Client: The target is a Dabb family protein from Streptomyces.

Target sequence: MIQHIVLLKLRPPYSPDEPPLQELERDTNRLQDAIPAIKEMRFGRNVTQRADAHDYALVALFSDEDALASYLDHPAHREVSARWAAVSDRAVADLYEAQSPHEEE

Starting nanobody: QVQLVESGGGVVQAGGSLRLSCAASGSGFIIITMAWYRQAPGNVRRLVAAIVPWLGRTNYEDSVRGRFTISRDNAENTVSLQMNSLKPEDTAIYYCNVKIFDLSTQEVHESWGQGTQVTVSS

This is the structural model for those sequences.
Amino acid sequence: MIQHIVLLKLRPPYSPDEPPLQELERDTNRLQDAIPAIKEMRFGRNVTQRADAHDYALVALFSDEDALASYLDHPAHREVSARWAAVSDRAVADLYEAQSPHEEE
Amino acid sequence: QVQLVESGGGVVQAGGSLRLSCAASGSGFIIITMAWYRQAPGNVRRLVAAIVPWLGRTNYEDSVRGRFTISRDNAENTVSLQMNSLKPEDTAIYYCNVKIFDLSTQEVHESWGQGTQVTVSS
């Protein structure tokens, strides 16, 4: 299992209050409906006031590296990622999900 | 992978107009921003105008607002800067700038034109 983590920071002067950005938020949330490779996904706005906080976080779960690659290459993901790239800076981490041998059945 | 060809610079009297054009060519990317920068002698390169096509948003340096208009032709991948009511302080080398989203690497790359001289005489 691979946990895919993305943090997004809006560049000035962009704001979440702009209707096209709100549409982008909705289209980002809809990726889990369009892309079969996604096992689980959460996307949302940051809710805390910290100097080092980003504005958005995405956390998604994939079976393996091939499933992650299939997601990254999917046309819906590419389109959404291009729109975010125009207005935000991103940070990415991909983690192997820790699995207990006793949790495998 | 993106190539930029700028045109439209030159010498003009104060109060006059010029139109700069920049054509982007190539494949395997999505253009995510297009912009014009300028650099006067002894100064840093500064943003003049930018456009984010999908957002429908333009942005201008305060000193050019109302005088300059950035526009994009999506079919031709061309960005233009219409410069009206030109002043001697607008004299600079103007650079086309694009940011692209590379479809294969999914990374953002920035590209610059060669620059075109604009000289406004008083």

Consultant: Every structure and binding outcome here is a prediction from modelled complexes, with nothing measured.

Client: Numbering sequentially along each chain, the first round is Ile32→Ser in the nanobody's CDR1. How does it fare?

Consultant: It is expected to hurt. Ile32 rests against Ala82, Ala85 and Ala86 on a target helix, whereas the serine variant cannot be placed with confidence. A small polar side chain is probably a poor cover for those methyl groups. The starting sequence remains the working design.

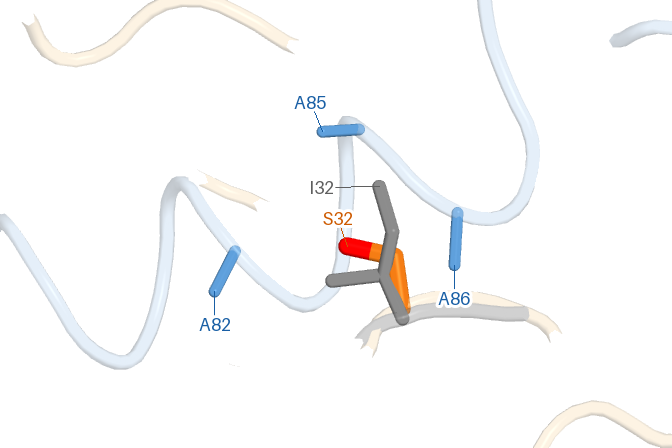
Ile32→Ser beside the target's Ala82, Ala85 and Ala86, with the old side chain gray, the new one orange and target residues blue. In every panel, a dashed line is a polar contact in that particular model; the description keeps to bonds found in a majority of the models.

Client: What about Leu103→Phe in CDR3?

Consultant: Predicted binding is improved, and this becomes the working design. Leucine lies against the target's Arg78 and hydrogen-bonds to it through the nanobody backbone. Phenylalanine keeps only the packing, but an aromatic face may suit arginine's long, flat-tipped side chain better. The gain comes even though the nanobody's Trp54 loses touch with the target's Leu21 and Val87 and gives up its hydrogen bond to the Arg83 backbone.

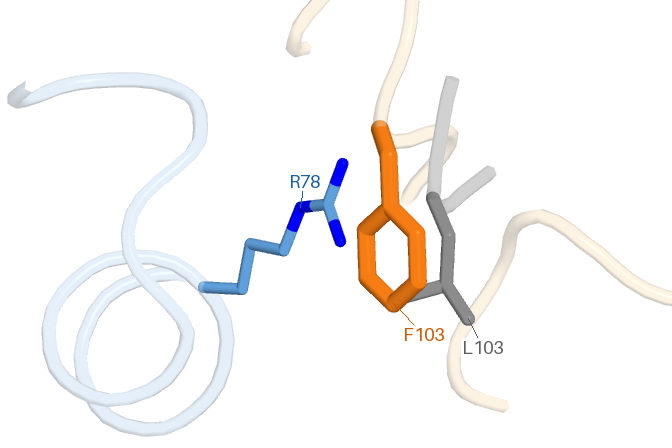
Leu103→Phe with the target's Arg78.

Client: And Glu107→Leu, further along CDR3?

Consultant: That scores above the working design and is carried forward. Glutamate only grazes the target's Arg90, and leucine makes no lasting contact with the target, so the contacts don't explain the gain.

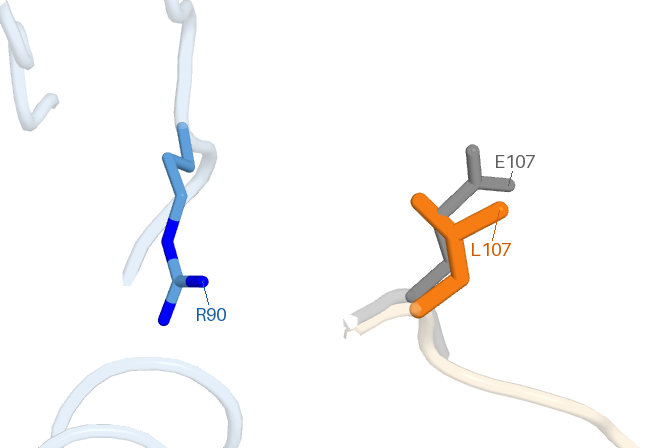
Glu107→Leu with the target's Arg90.

Client: What does Trp54→His do in CDR2?

Consultant: Predicted binding is sharply reduced, so Trp54 stays. Tryptophan spans the target's Pro20, Leu24 and Arg83, while histidine reaches only Arg83. The smaller, more polar ring seems unable to cover the nonpolar part of this site. Elsewhere, the nanobody's Gln106 loses its hydrogen bond to the backbone of the target's Leu72.

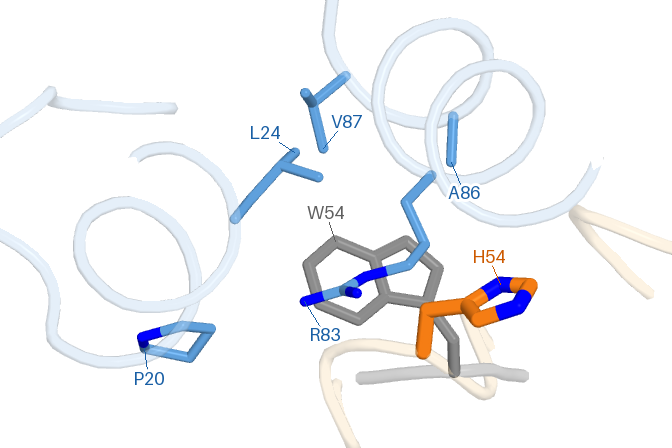
Trp54→His among the target's Pro20, Leu24, Arg83, Ala86 and Val87.

Client: How does Phe103→Glu compare?

Consultant: It scores far below the working design. Glutamate still lies against the target's Arg78 and restores the backbone hydrogen bond, but forms no salt bridge. The nanobody's Phe101 also gains contact with Arg78, and Trp54 recovers its Val87 contact and its bond to the Arg83 backbone. Those additions apparently cannot offset swapping a ring for a charge that prefers water. Phe103 is kept.

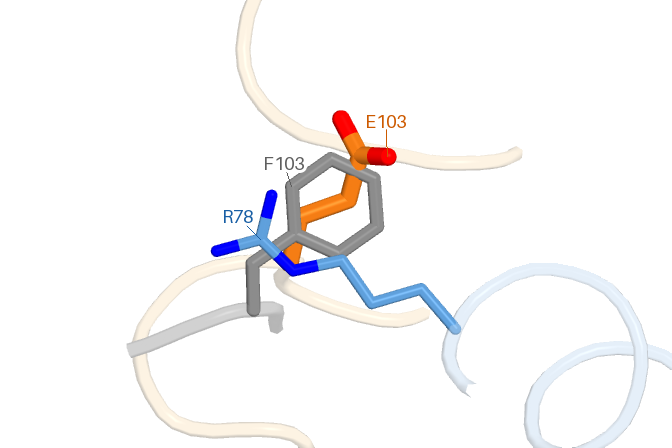
Phe103→Glu next to the target's Arg78.

Client: Next is Gln106→Glu in CDR3.

Consultant: This mutation is expected to hurt, and Gln106 remains. Both residues touch the target's Leu72, but glutamine also hydrogen-bonds to its backbone. Glutamate, lacking the amide's donor group, loses that bond and instead engages the target's Arg90 through a salt bridge and a backbone hydrogen bond. The neutral amide's link to Leu72 appears to be worth more than the charge pair.

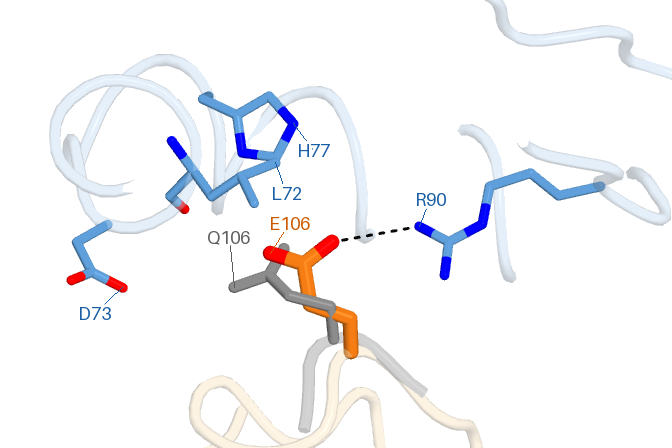
Gln106→Glu with the target's Leu72, Asp73, His77 and Arg90.

Client: What happens with Ile32→Ala?

Consultant: It scores below the working design, which keeps isoleucine. Alanine still meets the target's Ala85 and Ala86 but no longer reaches Ala82. On the nanobody, Thr33 picks up the target's Ala86, while Trp54 regains Leu21 and the Arg83 backbone bond, without making up the loss. Taken with serine, this suggests that position 32 needs nonpolar bulk to cover the alanine patch.

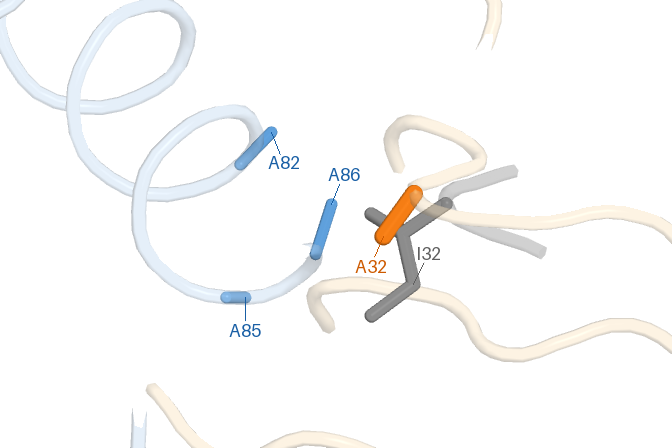
Ile32→Ala facing the target's Ala82, Ala85 and Ala86.

Client: And Phe101→Val in CDR3?

Consultant: Predicted binding is greatly reduced, so the mutation is dropped. Phe101 sits on Ser81 and Ala82 of the target helix. With valine, no reliable binding arrangement emerges, leaving its contacts uncertain. Plausibly, a short, branched side chain cannot replace a broad ring over such small residues.

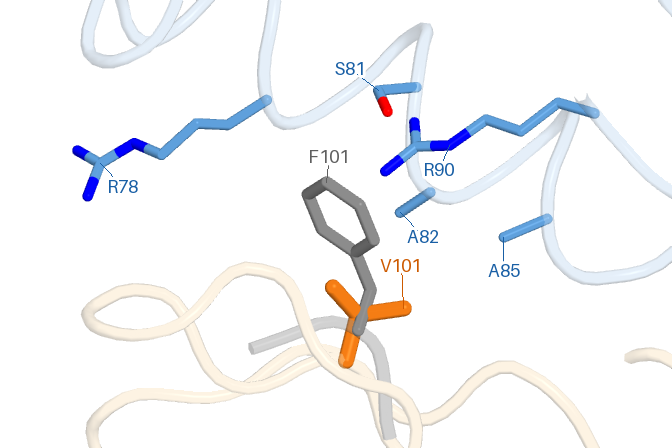
Phe101→Val near the target's Arg78, Ser81, Ala82, Ala85 and Arg90.

Client: What is the prediction for Leu55→Ala in CDR2?

Consultant: It is expected to hurt badly. Leu55 nestles against the target's Tyr14 and Pro20, whose rings offer good surfaces for a nonpolar side chain. The alanine variant has no dependable modelled position on the target, perhaps because a lone methyl group cannot bridge those rings. Leucine stays.

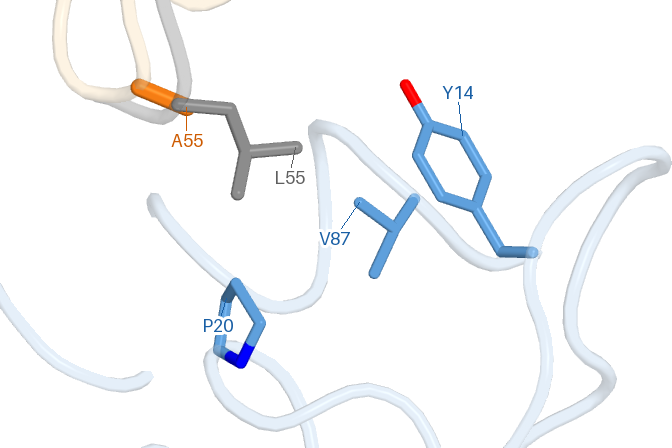
Leu55→Ala, overlaid on the earlier design's pose, with the target's Tyr14, Pro20 and Val87.

Client: How about Phe101→Met?

Consultant: Methionine scores far below phenylalanine, which is retained. It preserves the contacts with the target's Ser81 and Ala82 and adds Arg78. The nanobody's Ile30 also reaches Arg78, and Trp54 regains Val87 and the Arg83 backbone bond, so lost contacts cannot explain the result. Since both valine and methionine fall short, the flat, rigid shape of the ring may be what matters.

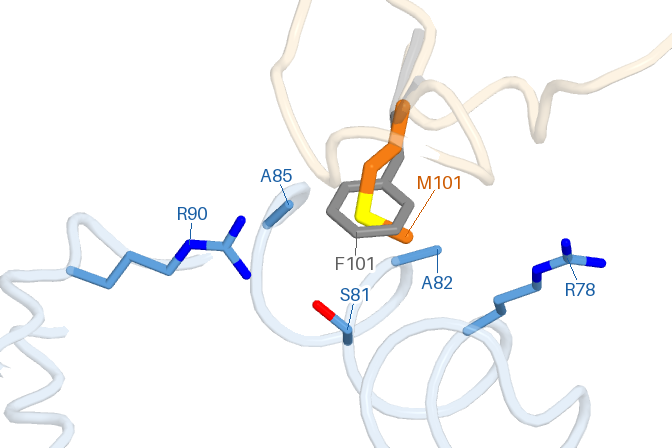
Phe101→Met near the target's Arg78, Ser81, Ala82, Ala85 and Arg90.

Client: What comes of Pro53→Val in CDR2?

Consultant: This one is expected to help, and it joins the working design. Neither residue has a steady hold on the target, but neighbouring Trp54 recovers its hydrogen bond to the backbone of the target's Arg83. Removing proline's constraint may let the loop seat the tryptophan better. That bond also appears in poorer variants, though, so it is no guarantee of a gain.

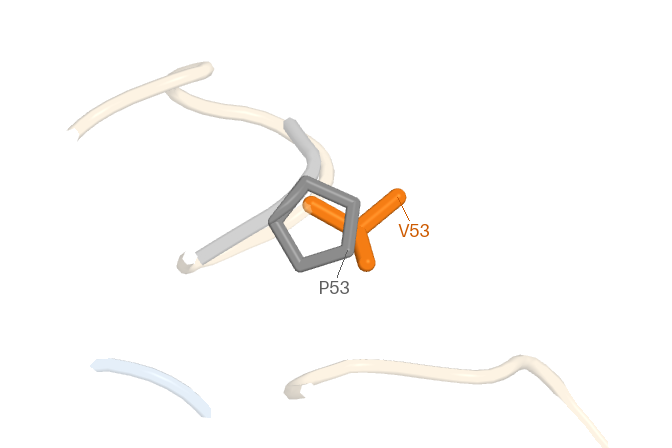
Pro53→Val, with no target residue close enough to be drawn.

Client: And Ile100→Val in CDR3?

Consultant: Predicted binding is essentially unchanged, and the working design keeps Ile100. Neither side chain touches the target consistently, so trimming a methyl group here probably leaves the interface much as it is.

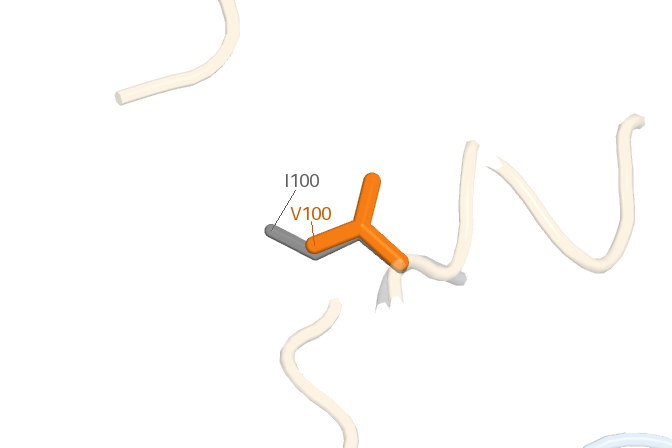
Ile100→Val, with no target residue near enough to show.

Client: Where does Trp54→Asp land?

Consultant: It scores far below the working design and is discarded. Aspartate forms a salt bridge with the target's Arg83, but gives up tryptophan's packing against Pro20, Leu24 and Arg83, along with the hydrogen bond to the Arg83 backbone. As with histidine, engaging the arginine alone seems a poor substitute for filling the site with a large ring.

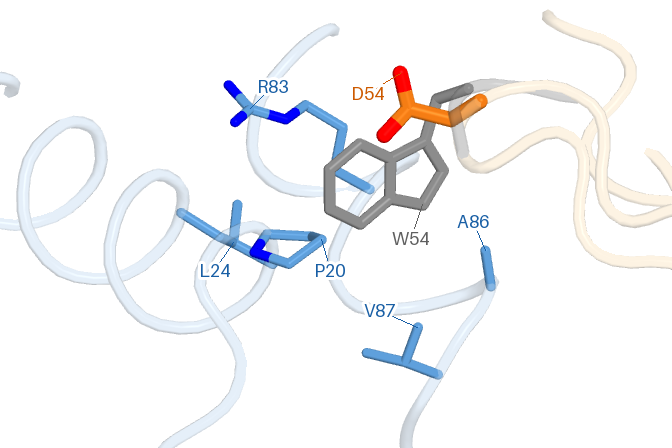
Trp54→Asp among the target's Pro20, Leu24, Arg83, Ala86 and Val87.

Client: What about Leu55→Asp?

Consultant: Predicted binding is strongly reduced, so leucine stays. Aspartate still touches the target's Pro20 but loses Tyr14, and the nanobody's Trp54 loses its bond to the Arg83 backbone. Together with alanine, this points to a need for a side chain both nonpolar and long enough to reach the tyrosine and the proline.

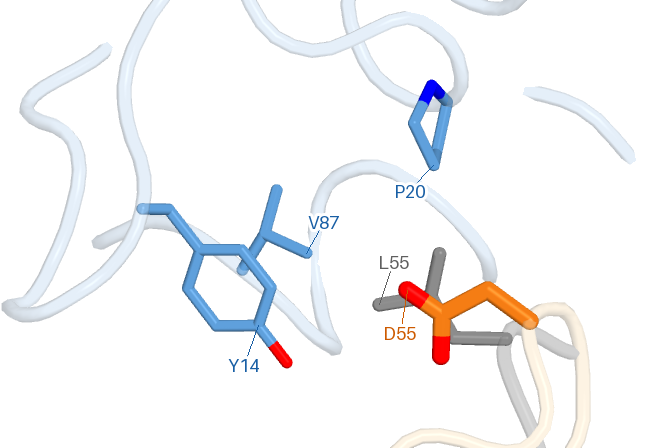
Leu55→Asp with the target's Tyr14, Pro20 and Val87.

Client: Does Thr33→Ile in CDR1 change anything?

Consultant: It scores about level with the working design and is not adopted. Threonine has no persistent contact with the target, and isoleucine merely brushes the target's Ala86, probably too lightly to matter.

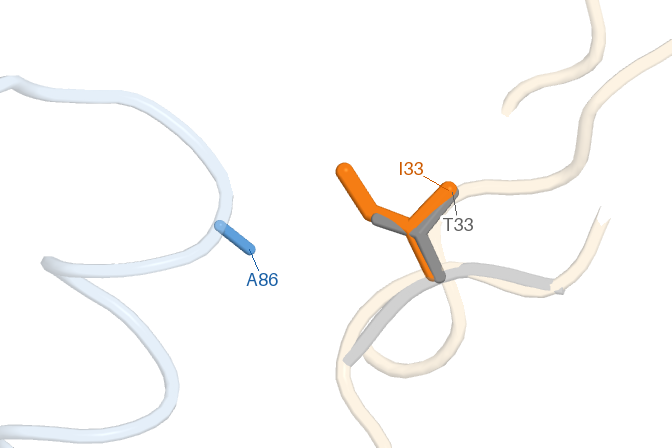
Thr33→Ile beside the target's Ala86.

Client: And Phe103→Asp?

Consultant: The mutation is expected to hurt, so Phe103 stays. Aspartate keeps contact with the target's Arg78 and adds a salt bridge to it, which may explain why its drop is milder than glutamate's. Still, phenylalanine outscores leucine and both acids, suggesting that this arginine is better met with an aromatic surface than with an opposite charge.

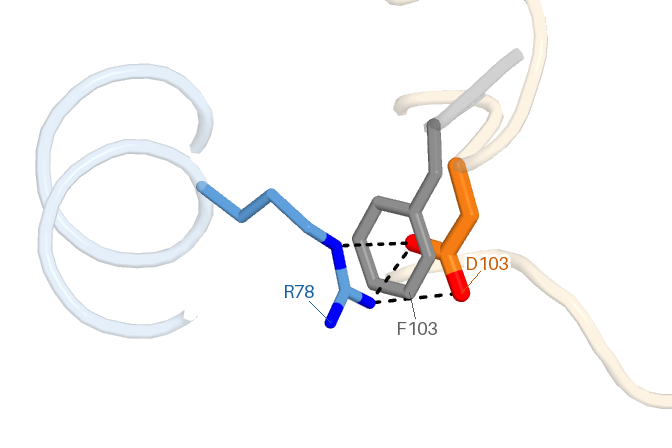
Phe103→Asp next to the target's Arg78.

Client: Which design is best overall?

Consultant: The one carrying Pro53→Val + Leu103→Phe + Glu107→Leu. It scores far above the starting nanobody, and its interface is modelled with confidence. Of those mutations, only Phe103 makes steady contact with the target.

Final nanobody: QVQLVESGGGVVQAGGSLRLSCAASGSGFIIITMAWYRQAPGNVRRLVAAIVVWLGRTNYEDSVRGRFTISRDNAENTVSLQMNSLKPEDTAIYYCNVKIFDFSTQLVHESWGQGTQVTVSS

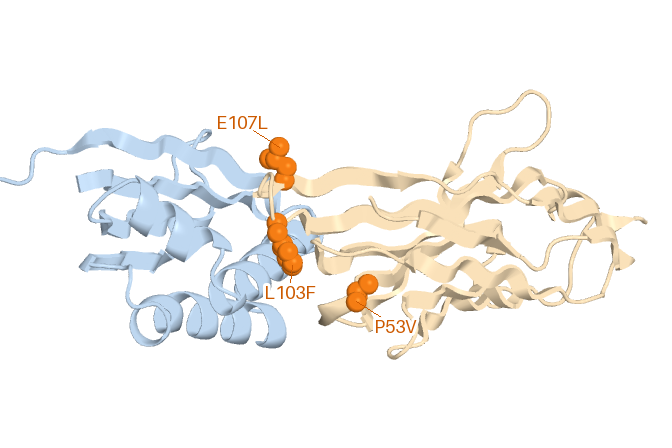
The whole final complex, with the target pale blue, the nanobody pale orange and the side chains that differ from the start as orange spheres.

Client: So what does this target want from a binder?

Consultant: The predictions favor large nonpolar side chains over its helices and an adjoining loop. In CDR2, that means Trp54 across the target's Pro20, Leu24 and Arg83, and Leu55 against Tyr14 and Pro20. In CDR1, Ile32 covers the target's Ala82, Ala85 and Ala86. In CDR3, aromatic rings do best, with Phe101 over Ser81 and Ala82 and Phe103 against Arg78, while the neutral amide of Gln106 bonds to the target's Leu72 backbone.

The nanobody's Ile30 also touches Ala82, and its Arg57 lies against Tyr14 and pairs with Glu18, though neither is tested by mutation. Away from direct contact, the predictions prefer Val53 and Leu107 and are indifferent to the changes tried at 33 and 100.

They argue against shrinking the side chains at 32, 54, 55 and 101, or trading the ring at 101 for a flexible chain. They also disfavor acids at 54, 55, 103 and 106, even where one forms a salt bridge with a target arginine.